Student: A lone tyrosine stands among the helices and loops of this site on a peptidylprolyl isomerase from Candidatus Competibacteraceae.

The target is: MPITVNGVEITAAAIRAEMQHHPAPSREIAEYAAKLALVAKELLLQEANRLGIAGGDGEERIAKLIERELGNSEDKPGQPRAVSQYLAKLLGRATIDGIDLLDADASLAR

The starting minibinder, of 88 residues, is: DNEEYYRKFLLIIIYFALLILLFRIYLRLLKLRRKDNNDEYEEIYLEIDRESLVKRFMDELEELARDGGFSEEEFEEFKEEFRENIED

The predicted pose of the binder on its target:
């Protein structure tokens, strides 16, 4: 069953490519980490697009979103924990299928 | 409790995945910001920005490890894995 984030599919090829960035004790954990990272990325991209943040590629828009919503200095990006809490809010209003998120929304909100 | 320990371990893996993704995104943004200025100082400023980001993400890993109750040795392992994944 494919993973979808608000109807947008995360492909198996994208997951395999992302797994290279996530060392883990097992392939299952690396795959789960990769899936979560791509879900997070898609949520942030969709929110950046919803807010009309323009720019180059999706990662640039995500970075601009983070600076706009969570940053308070021109030279410093937002704190990773603040991004985690922001992401938990996006998870709470999103429709995500094809993956068991466990308690990720609660864990991210800490 | 073993169940609580495994849950904390999974939380660390989830957060670590997020940190890796965010670091790559921020590096991309820093490179794009510096390209509109093609003078000799561009590479120096980019390297300083990169080191600042590395420090910030290492600080977040340290805080996360303390919140999770990991030993000093486990914390050093997470730091080394993070550094290896953000090198190039």
């Amino acid at each position: 069953m494919p993973i979808t984030v608000n109807g947008v599919e995360i492909t198996a090829a994208a997951i395999r490519a992302e797994m290279q960035h996530h060392p883990a004790p097992s392939r299952e954990i690396a795959e789960y980490a990769a899936k979560l990272a791509l879900v997070a990325k898609e949520l942030l991209l969709q929110e950046a697009n919803r807010l009309g943040i323009a720019g180059g590629d999706g990662e640039e828009r995500i970075a601009k979103l983070i600076e706009r919503e969570l940053g308070n200095s021109e030279d410093k990006p937002g704190q990773p924990r603040a991004v985690s809490q922001y992401l938990a809010k996006l998870l709470g209003r999103a429709t995500i299928d094809g993956i068991d998120l466990l308690d990720a929304d609660a864990s991210l909100a800490r | 409790d073993n169940e609580e320990y495994y849950r904390k371990f999974l939380l660390i893996i989830i957060y670590f995945a997020l940190l890796i993704l965010l670091f790559r995104i921020y590096l991309r943004l820093l490179k794009l910001r510096r390209k509109d200025n093609n003078d000799e100082y561009e590479e120096i400023y980019l390297e300083i920005d990169r080191e600042s980001l590395v420090k910030r993400f290492m600080d977040e890993l340290e805080e996360l490890a303390r919140d999770g109750g990991f030993s000093e040795e486990e914390f050093e392992e997470f730091k080394e894995e993070f550094r290896e994944n953000i090198e190039d």

Tutor: Every structure and outcome here is computed, with nothing measured. All mutations are in the binder, which starts without a reliable placement on the target.

Student: Mutating tyrosine 15 to alanine would impair recognition of the target. True?

Tutor: True, predicted recognition suffers, so Tyr15 stays. The first helix loses an aromatic ring, but neither version docks reliably enough for contacts to explain the result.

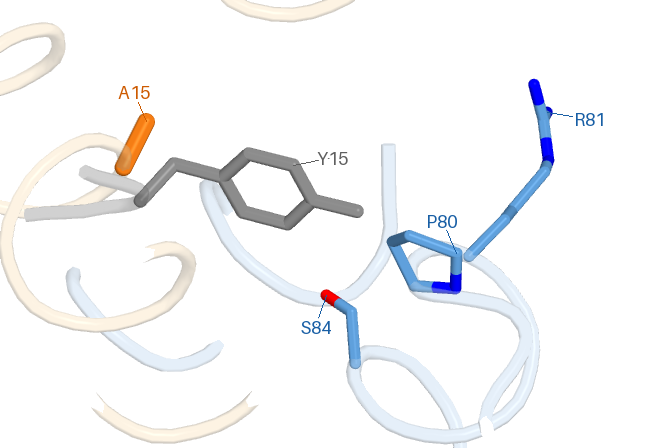
Tyrosine 15 to alanine near target Pro80, Arg81 and Ser84, with the old side chain gray, the new one orange and target residues blue. In every panel, a dashed line is a polar contact in that particular model; the description keeps to bonds found in a majority of the models.

Student: Should isoleucine 48 to arginine be avoided?

Tutor: Not necessarily; it is predicted to be neutral and is not kept. With either side chain at this second-helix position, the binding mode remains uncertain.

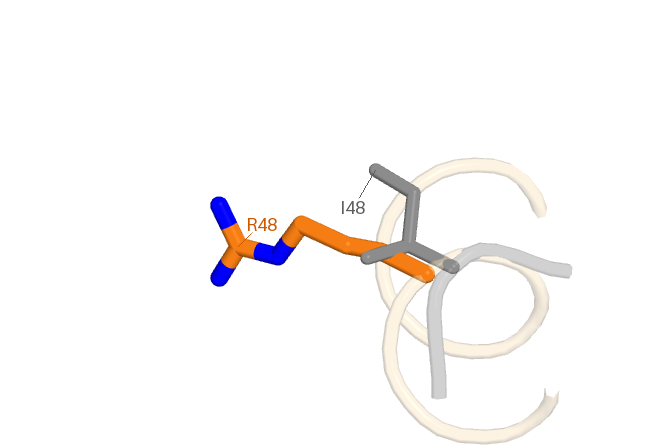
Isoleucine 48 to arginine, with the old binder overlaid on the new pose and no target residue nearby.

Student: Which way does predicted affinity move with phenylalanine 16 to methionine, leucine 18 to glutamine and arginine 28 to glutamine?

Tutor: Downward, so the starting design stands. All three lie in the first helix, and there are no dependable contacts to single out a cause.

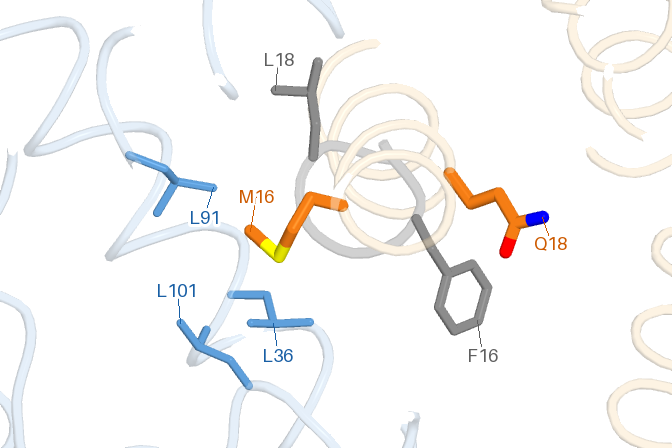
Leucine 18 to glutamine and phenylalanine 16 to methionine near target Leu36, Leu91 and Leu101, with the old binder overlaid on the new pose.

Student: I need something at least as good as the best design so far. Does arginine 56 to asparagine clear that bar?

Tutor: Yes, it is predicted to surpass it, and is kept. A credible pose emerges, with Asn56 in the second helix resting against target Lys76 and hydrogen bonding to the backbone of target Pro77. A short, neutral amide may suit this loop better than a positive charge beside a lysine.

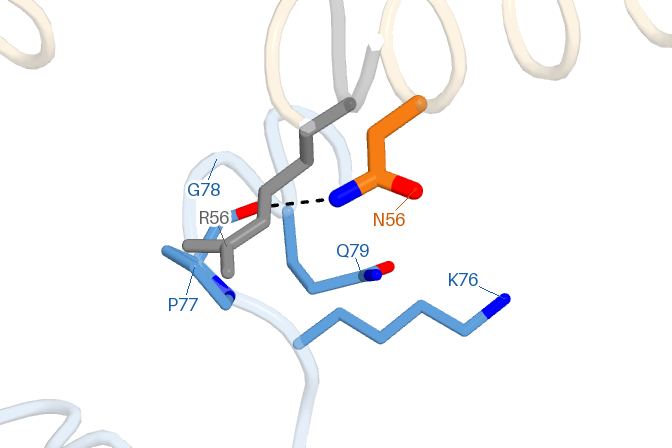
Arginine 56 to asparagine beside target Lys76, Pro77, Gly78 and Gln79.

Student: Isoleucine 13 to phenylalanine, leucine 29 to tyrosine and asparagine 85 to alanine would impair recognition. True?

Tutor: Not true; modelled recognition improves, and all three carry forward. Phe13 keeps target Ile29 and also reaches Ala33. Tyr29 still lies against target Ala63 and hydrogen bonds to Glu67, which leucine only touched. Ala85 keeps target Pro23 but gives up a hydrogen bond to the His21 backbone. The credit belongs to the set.

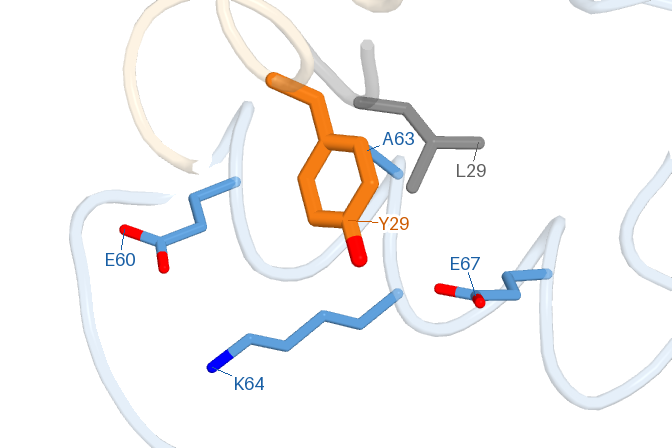
Leucine 29 to tyrosine near target Glu60, Ala63, Lys64 and Glu67.

Student: Should I avoid combining isoleucine 20 to valine, arginine 24 to glutamate and isoleucine 25 to phenylalanine?

Tutor: Yes, predicted binding drops sharply, and the pose becomes uncertain. Beforehand, Ile20 meets target His21 and His22, Arg24 forms salt bridges with target Glu18 and Glu59, and Ile25 fits against target Glu59, Ile62 and Ala63. Charge repulsion is a plausible cause, though altered packing could contribute.

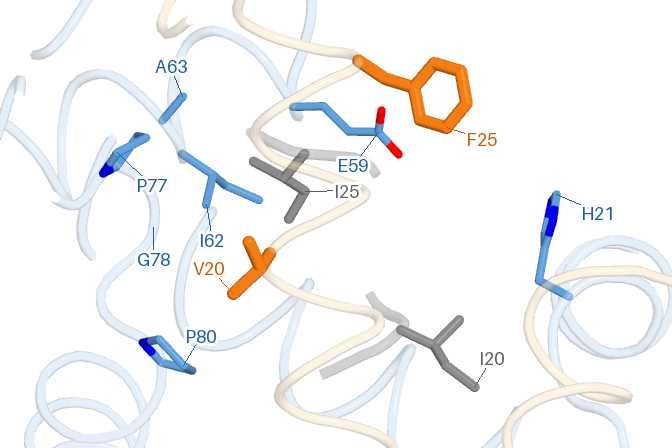
Isoleucine 25 to phenylalanine and isoleucine 20 to valine, overlaid on the earlier pose near target His21, Glu59, Ile62 and Ala63.

Student: Where does expected affinity go with serine 52 to lysine and glycine 68 to leucine?

Tutor: Upward, and both are kept. Lys52 reaches target Pro77, whereas serine has no lasting contact, so length may help. Position 68 has no steady partner either way, but this round cannot exclude its contribution.

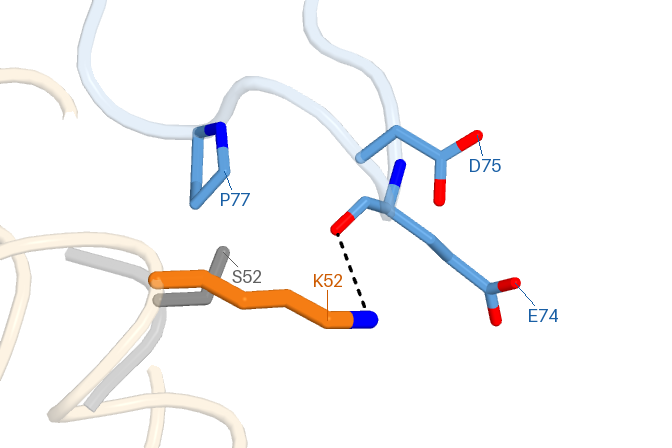
Serine 52 to lysine near target Glu74, Asp75 and Pro77.

Student: Does phenylalanine 57 to serine at least match the best design so far?

Tutor: No, it falls short in the prediction. The ring lies against target Gly78 and Pro80, and serine holds neither. The first helix also loses contacts with target Tyr32, Ser84 and Ala106, suggesting that the ring helps seat the whole binder.

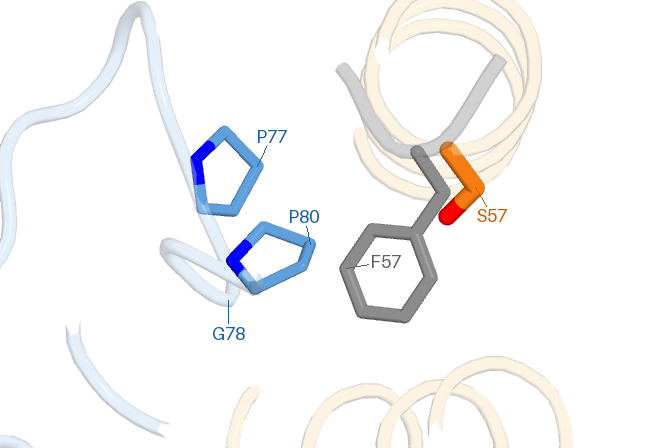
Phenylalanine 57 to serine beside target Pro77, Gly78 and Pro80.

Student: Phenylalanine 57 to asparagine would impair recognition. True?

Tutor: True, and the predicted loss is large, leaving no trustworthy pose. Both smaller, polar replacements do worse, so this target patch probably favors a broad nonpolar surface. Phe57 stays.

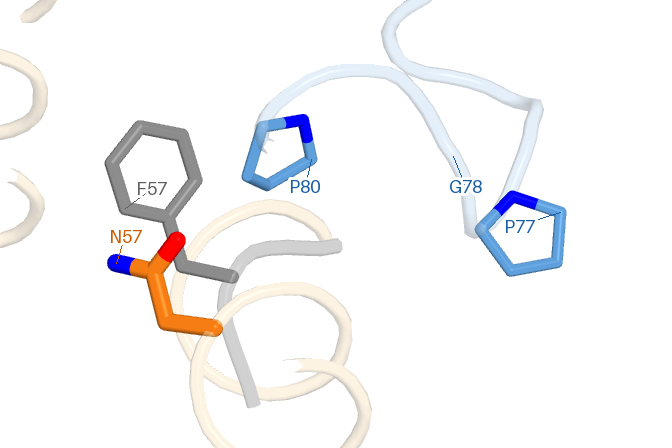
Phenylalanine 57 to asparagine beside target Pro77, Gly78 and Pro80.

Student: Should leucine 11 to tyrosine, isoleucine 20 to glutamate and leucine 21 to asparagine be avoided as a set?

Tutor: Yes, computed binding falls steeply, and docking becomes unreliable. Leu11 ordinarily touches target Ala106 and Ser107, Ile20 the target's two histidines, and Leu21 target Ala37 and Lys41. Making this helix face more polar probably spoils its packing.

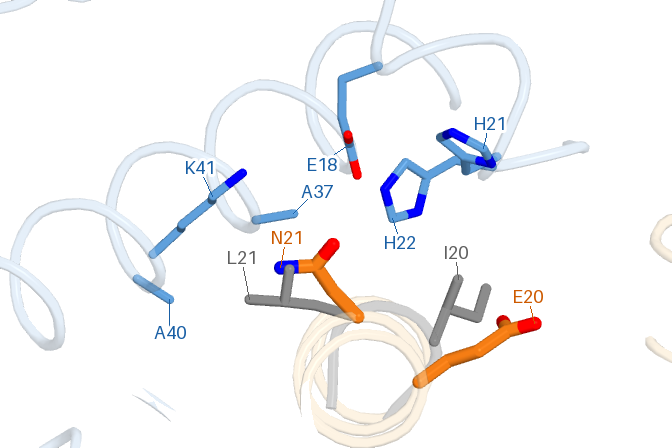
Leucine 21 to asparagine and isoleucine 20 to glutamate near target His21, His22, Ala37 and Lys41.

Student: How does predicted affinity move with leucine 18 to phenylalanine, tyrosine 26 to tryptophan and alanine 85 to isoleucine?

Tutor: It stays about level, and none is kept. Phe18 adds target Val83 and Leu108 to Ser84 and Leu87, Trp26 adds target Ile66 to Gly78, and Ile85 remains on target Pro23. Binder Tyr15 loses target Ser84. The extra bulk brings no net gain.

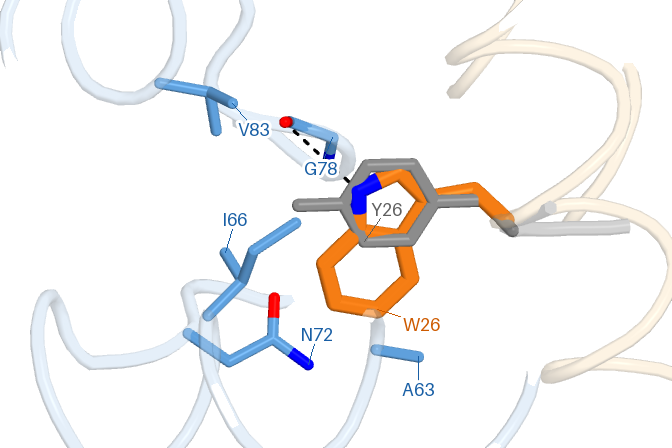
Tyrosine 26 to tryptophan near target Ile66, Gly78 and Val83.

Student: Does leucine 11 to arginine, with arginine 24 to valine and glutamate 60 to glutamine, measure up to the best design so far?

Tutor: No, it is predicted to fall far short, with no settled pose. Valine cannot replace Arg24's salt bridge to target Glu18. However, Leu11 on target Ala106 and Ser107 and binder Glu60 on target Pro80 change too, so the cause is not isolated.

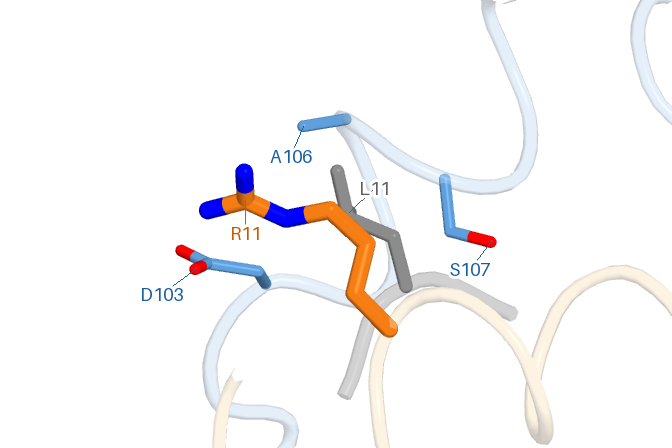
Leucine 11 to arginine, overlaid on the earlier pose near target Asp103, Ala106 and Ser107.

Student: Tyrosine 26 to glutamine would impair recognition. True?

Tutor: Not true; predicted recognition improves, and Gln26 is kept. Tyrosine leans on target Gly78, while glutamine hydrogen bonds to target Gln79 and the Ser73 backbone. Satisfying those polar groups seems to outweigh binder Asn56 losing touch with target Lys76.

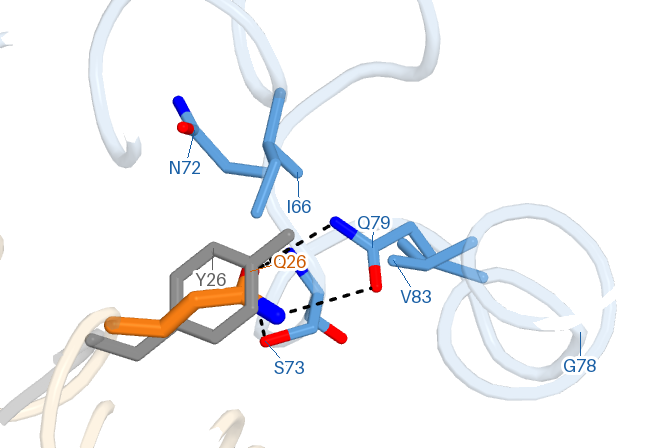
Tyrosine 26 to glutamine near target Ser73, Gly78 and Gln79.

Student: Should I avoid leucine 21 to glutamate with lysine 52 to glycine?

Tutor: Yes, modelled binding drops greatly. Glu21 forms a salt bridge with target Lys41, but loses Ala37 and sits near the target's negative Glu18 and Glu59, where repulsion may dominate. Gly52 also gives up the lysine's contact, which by now is with target Glu74.

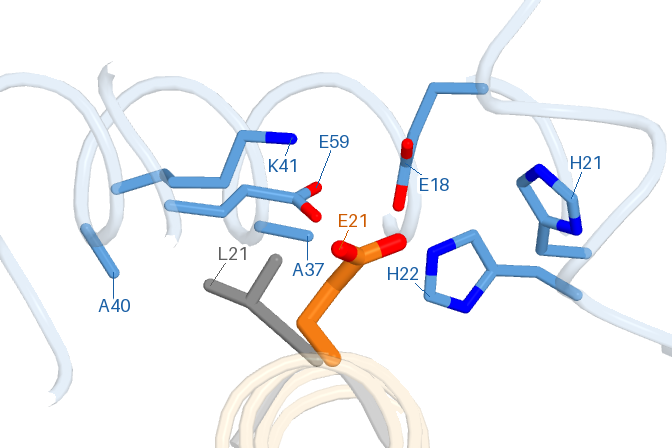
Leucine 21 to glutamate among target Glu18, Ala37, Lys41 and Glu59.

Student: Which way does computed affinity go with arginine 24 to isoleucine and lysine 52 to glutamate?

Tutor: Far downward, and the binder's placement becomes doubtful. Arg24 pairs with target Glu18 and Lys52 touches target Glu74, so losing both positive charges probably weakens the match to these acidic patches.

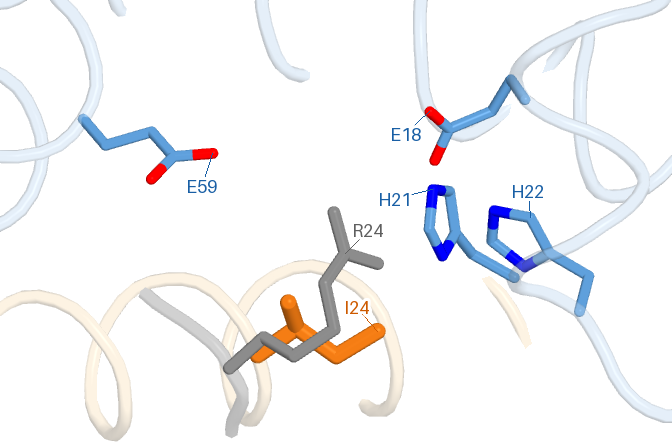
Arginine 24 to isoleucine near target Glu18, His21, His22 and Glu59.

Student: Is leucine 11 to valine with arginine 24 to glutamine at least as good as the best design so far?

Tutor: No, it is expected to bind less well. Val11 still touches target Ser107 but loses the backbone hydrogen bond to it. Gln24 holds neither target Glu18 nor His21, suggesting that polarity alone cannot replace arginine, although either mutation could be responsible.

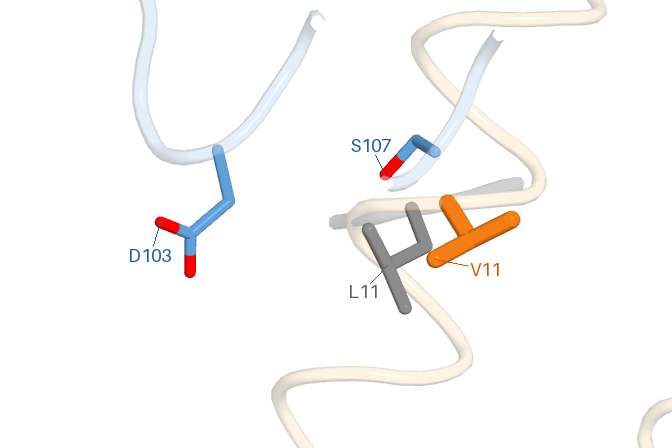
Leucine 11 to valine near target Asp103 and Ser107.

Student: Aspartate 49 to tryptophan with lysine 52 to glutamate would impair recognition. True?

Tutor: True, predicted recognition weakens, and neither is kept. Trp49 retains contact with target Glu74 while removing a like charge beside it, but position 52 shifts from that glutamate to target Pro77. Its new negative charge may outweigh any relief.

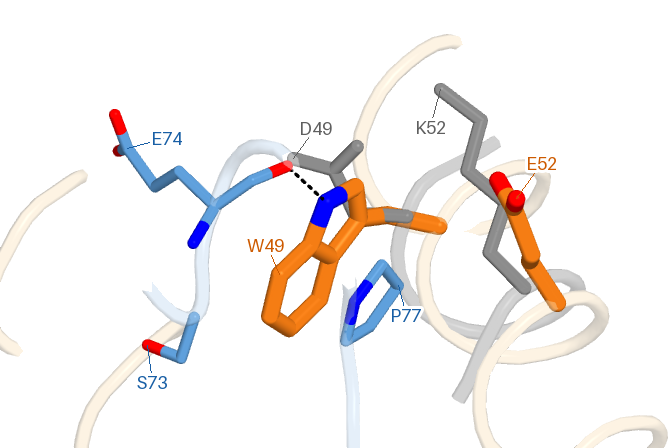
Aspartate 49 to tryptophan and lysine 52 to glutamate near target Ser73, Glu74 and Pro77.

Student: Should I avoid leucine 19 to phenylalanine, leucine 64 to isoleucine and phenylalanine 75 to isoleucine?

Tutor: No, together they boost predicted binding and are kept. Phe19 settles against target Pro80, which leucine only grazes, and aromatic faces often suit proline rings. Position 64 moves from target Arg110 to Arg81, while position 75 has no regular partner before or after. Binder Ile14 and Tyr15 gain target Leu108, though Ile14 loses Leu36 and Ser107. No single mutation can claim the gain.

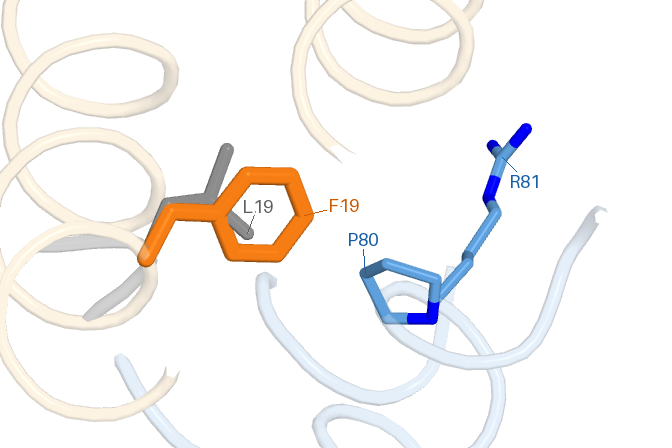
Leucine 19 to phenylalanine beside target Pro80 and Arg81.

Student: Which design comes out best overall?

Tutor: That one, which is predicted to bind far better than the start, with a confidently modelled interface. It carries Phe13, Phe19, Gln26, Tyr29, Lys52, Asn56, Ile64, Leu68, Ile75 and Ala85.

Its sequence is: DNEEYYRKFLLIFIYFALFILLFRIQLRYLKLRRKDNNDEYEEIYLEIDREKLVKNFMDELEEIARDLGFSEEEIEEFKEEFREAIED

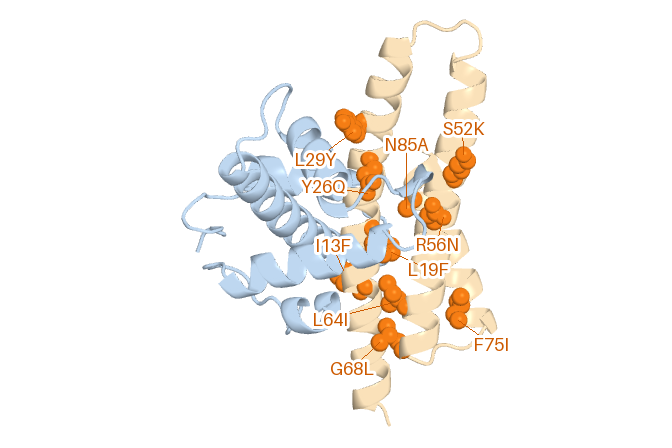
The final complex, with the target pale blue, the binder pale orange and side chains that differ from the start as orange spheres.

Student: What does this target want from a binder?

Tutor: The predictions favor a largely nonpolar face on the first helix: Phe13 against target Ile29, Tyr32 and Ala33; Leu11, Tyr15 and Leu18 around target Ser107 and Leu108; and Ile20 and Leu21 by the target's histidines and Ala37. The aromatic Phe19 and Phe57 both meet target Pro80.

Around that core, they favor matched polar groups: Arg24 for target Glu18, Arg28 for target Asp57 and Glu59, Tyr29 for target Glu67, and Arg33 and Lys52 near target Glu74. The amides Gln26 and Asn56, each a gain on its own, end up bonding to the target's Ser73 backbone.

They disfavor small polar residues at binder position 57 and alanine at 15. They also disfavor losing Arg24 or Leu11, making position 21 polar, or making 52 acidic, though those warnings rest on combined mutations.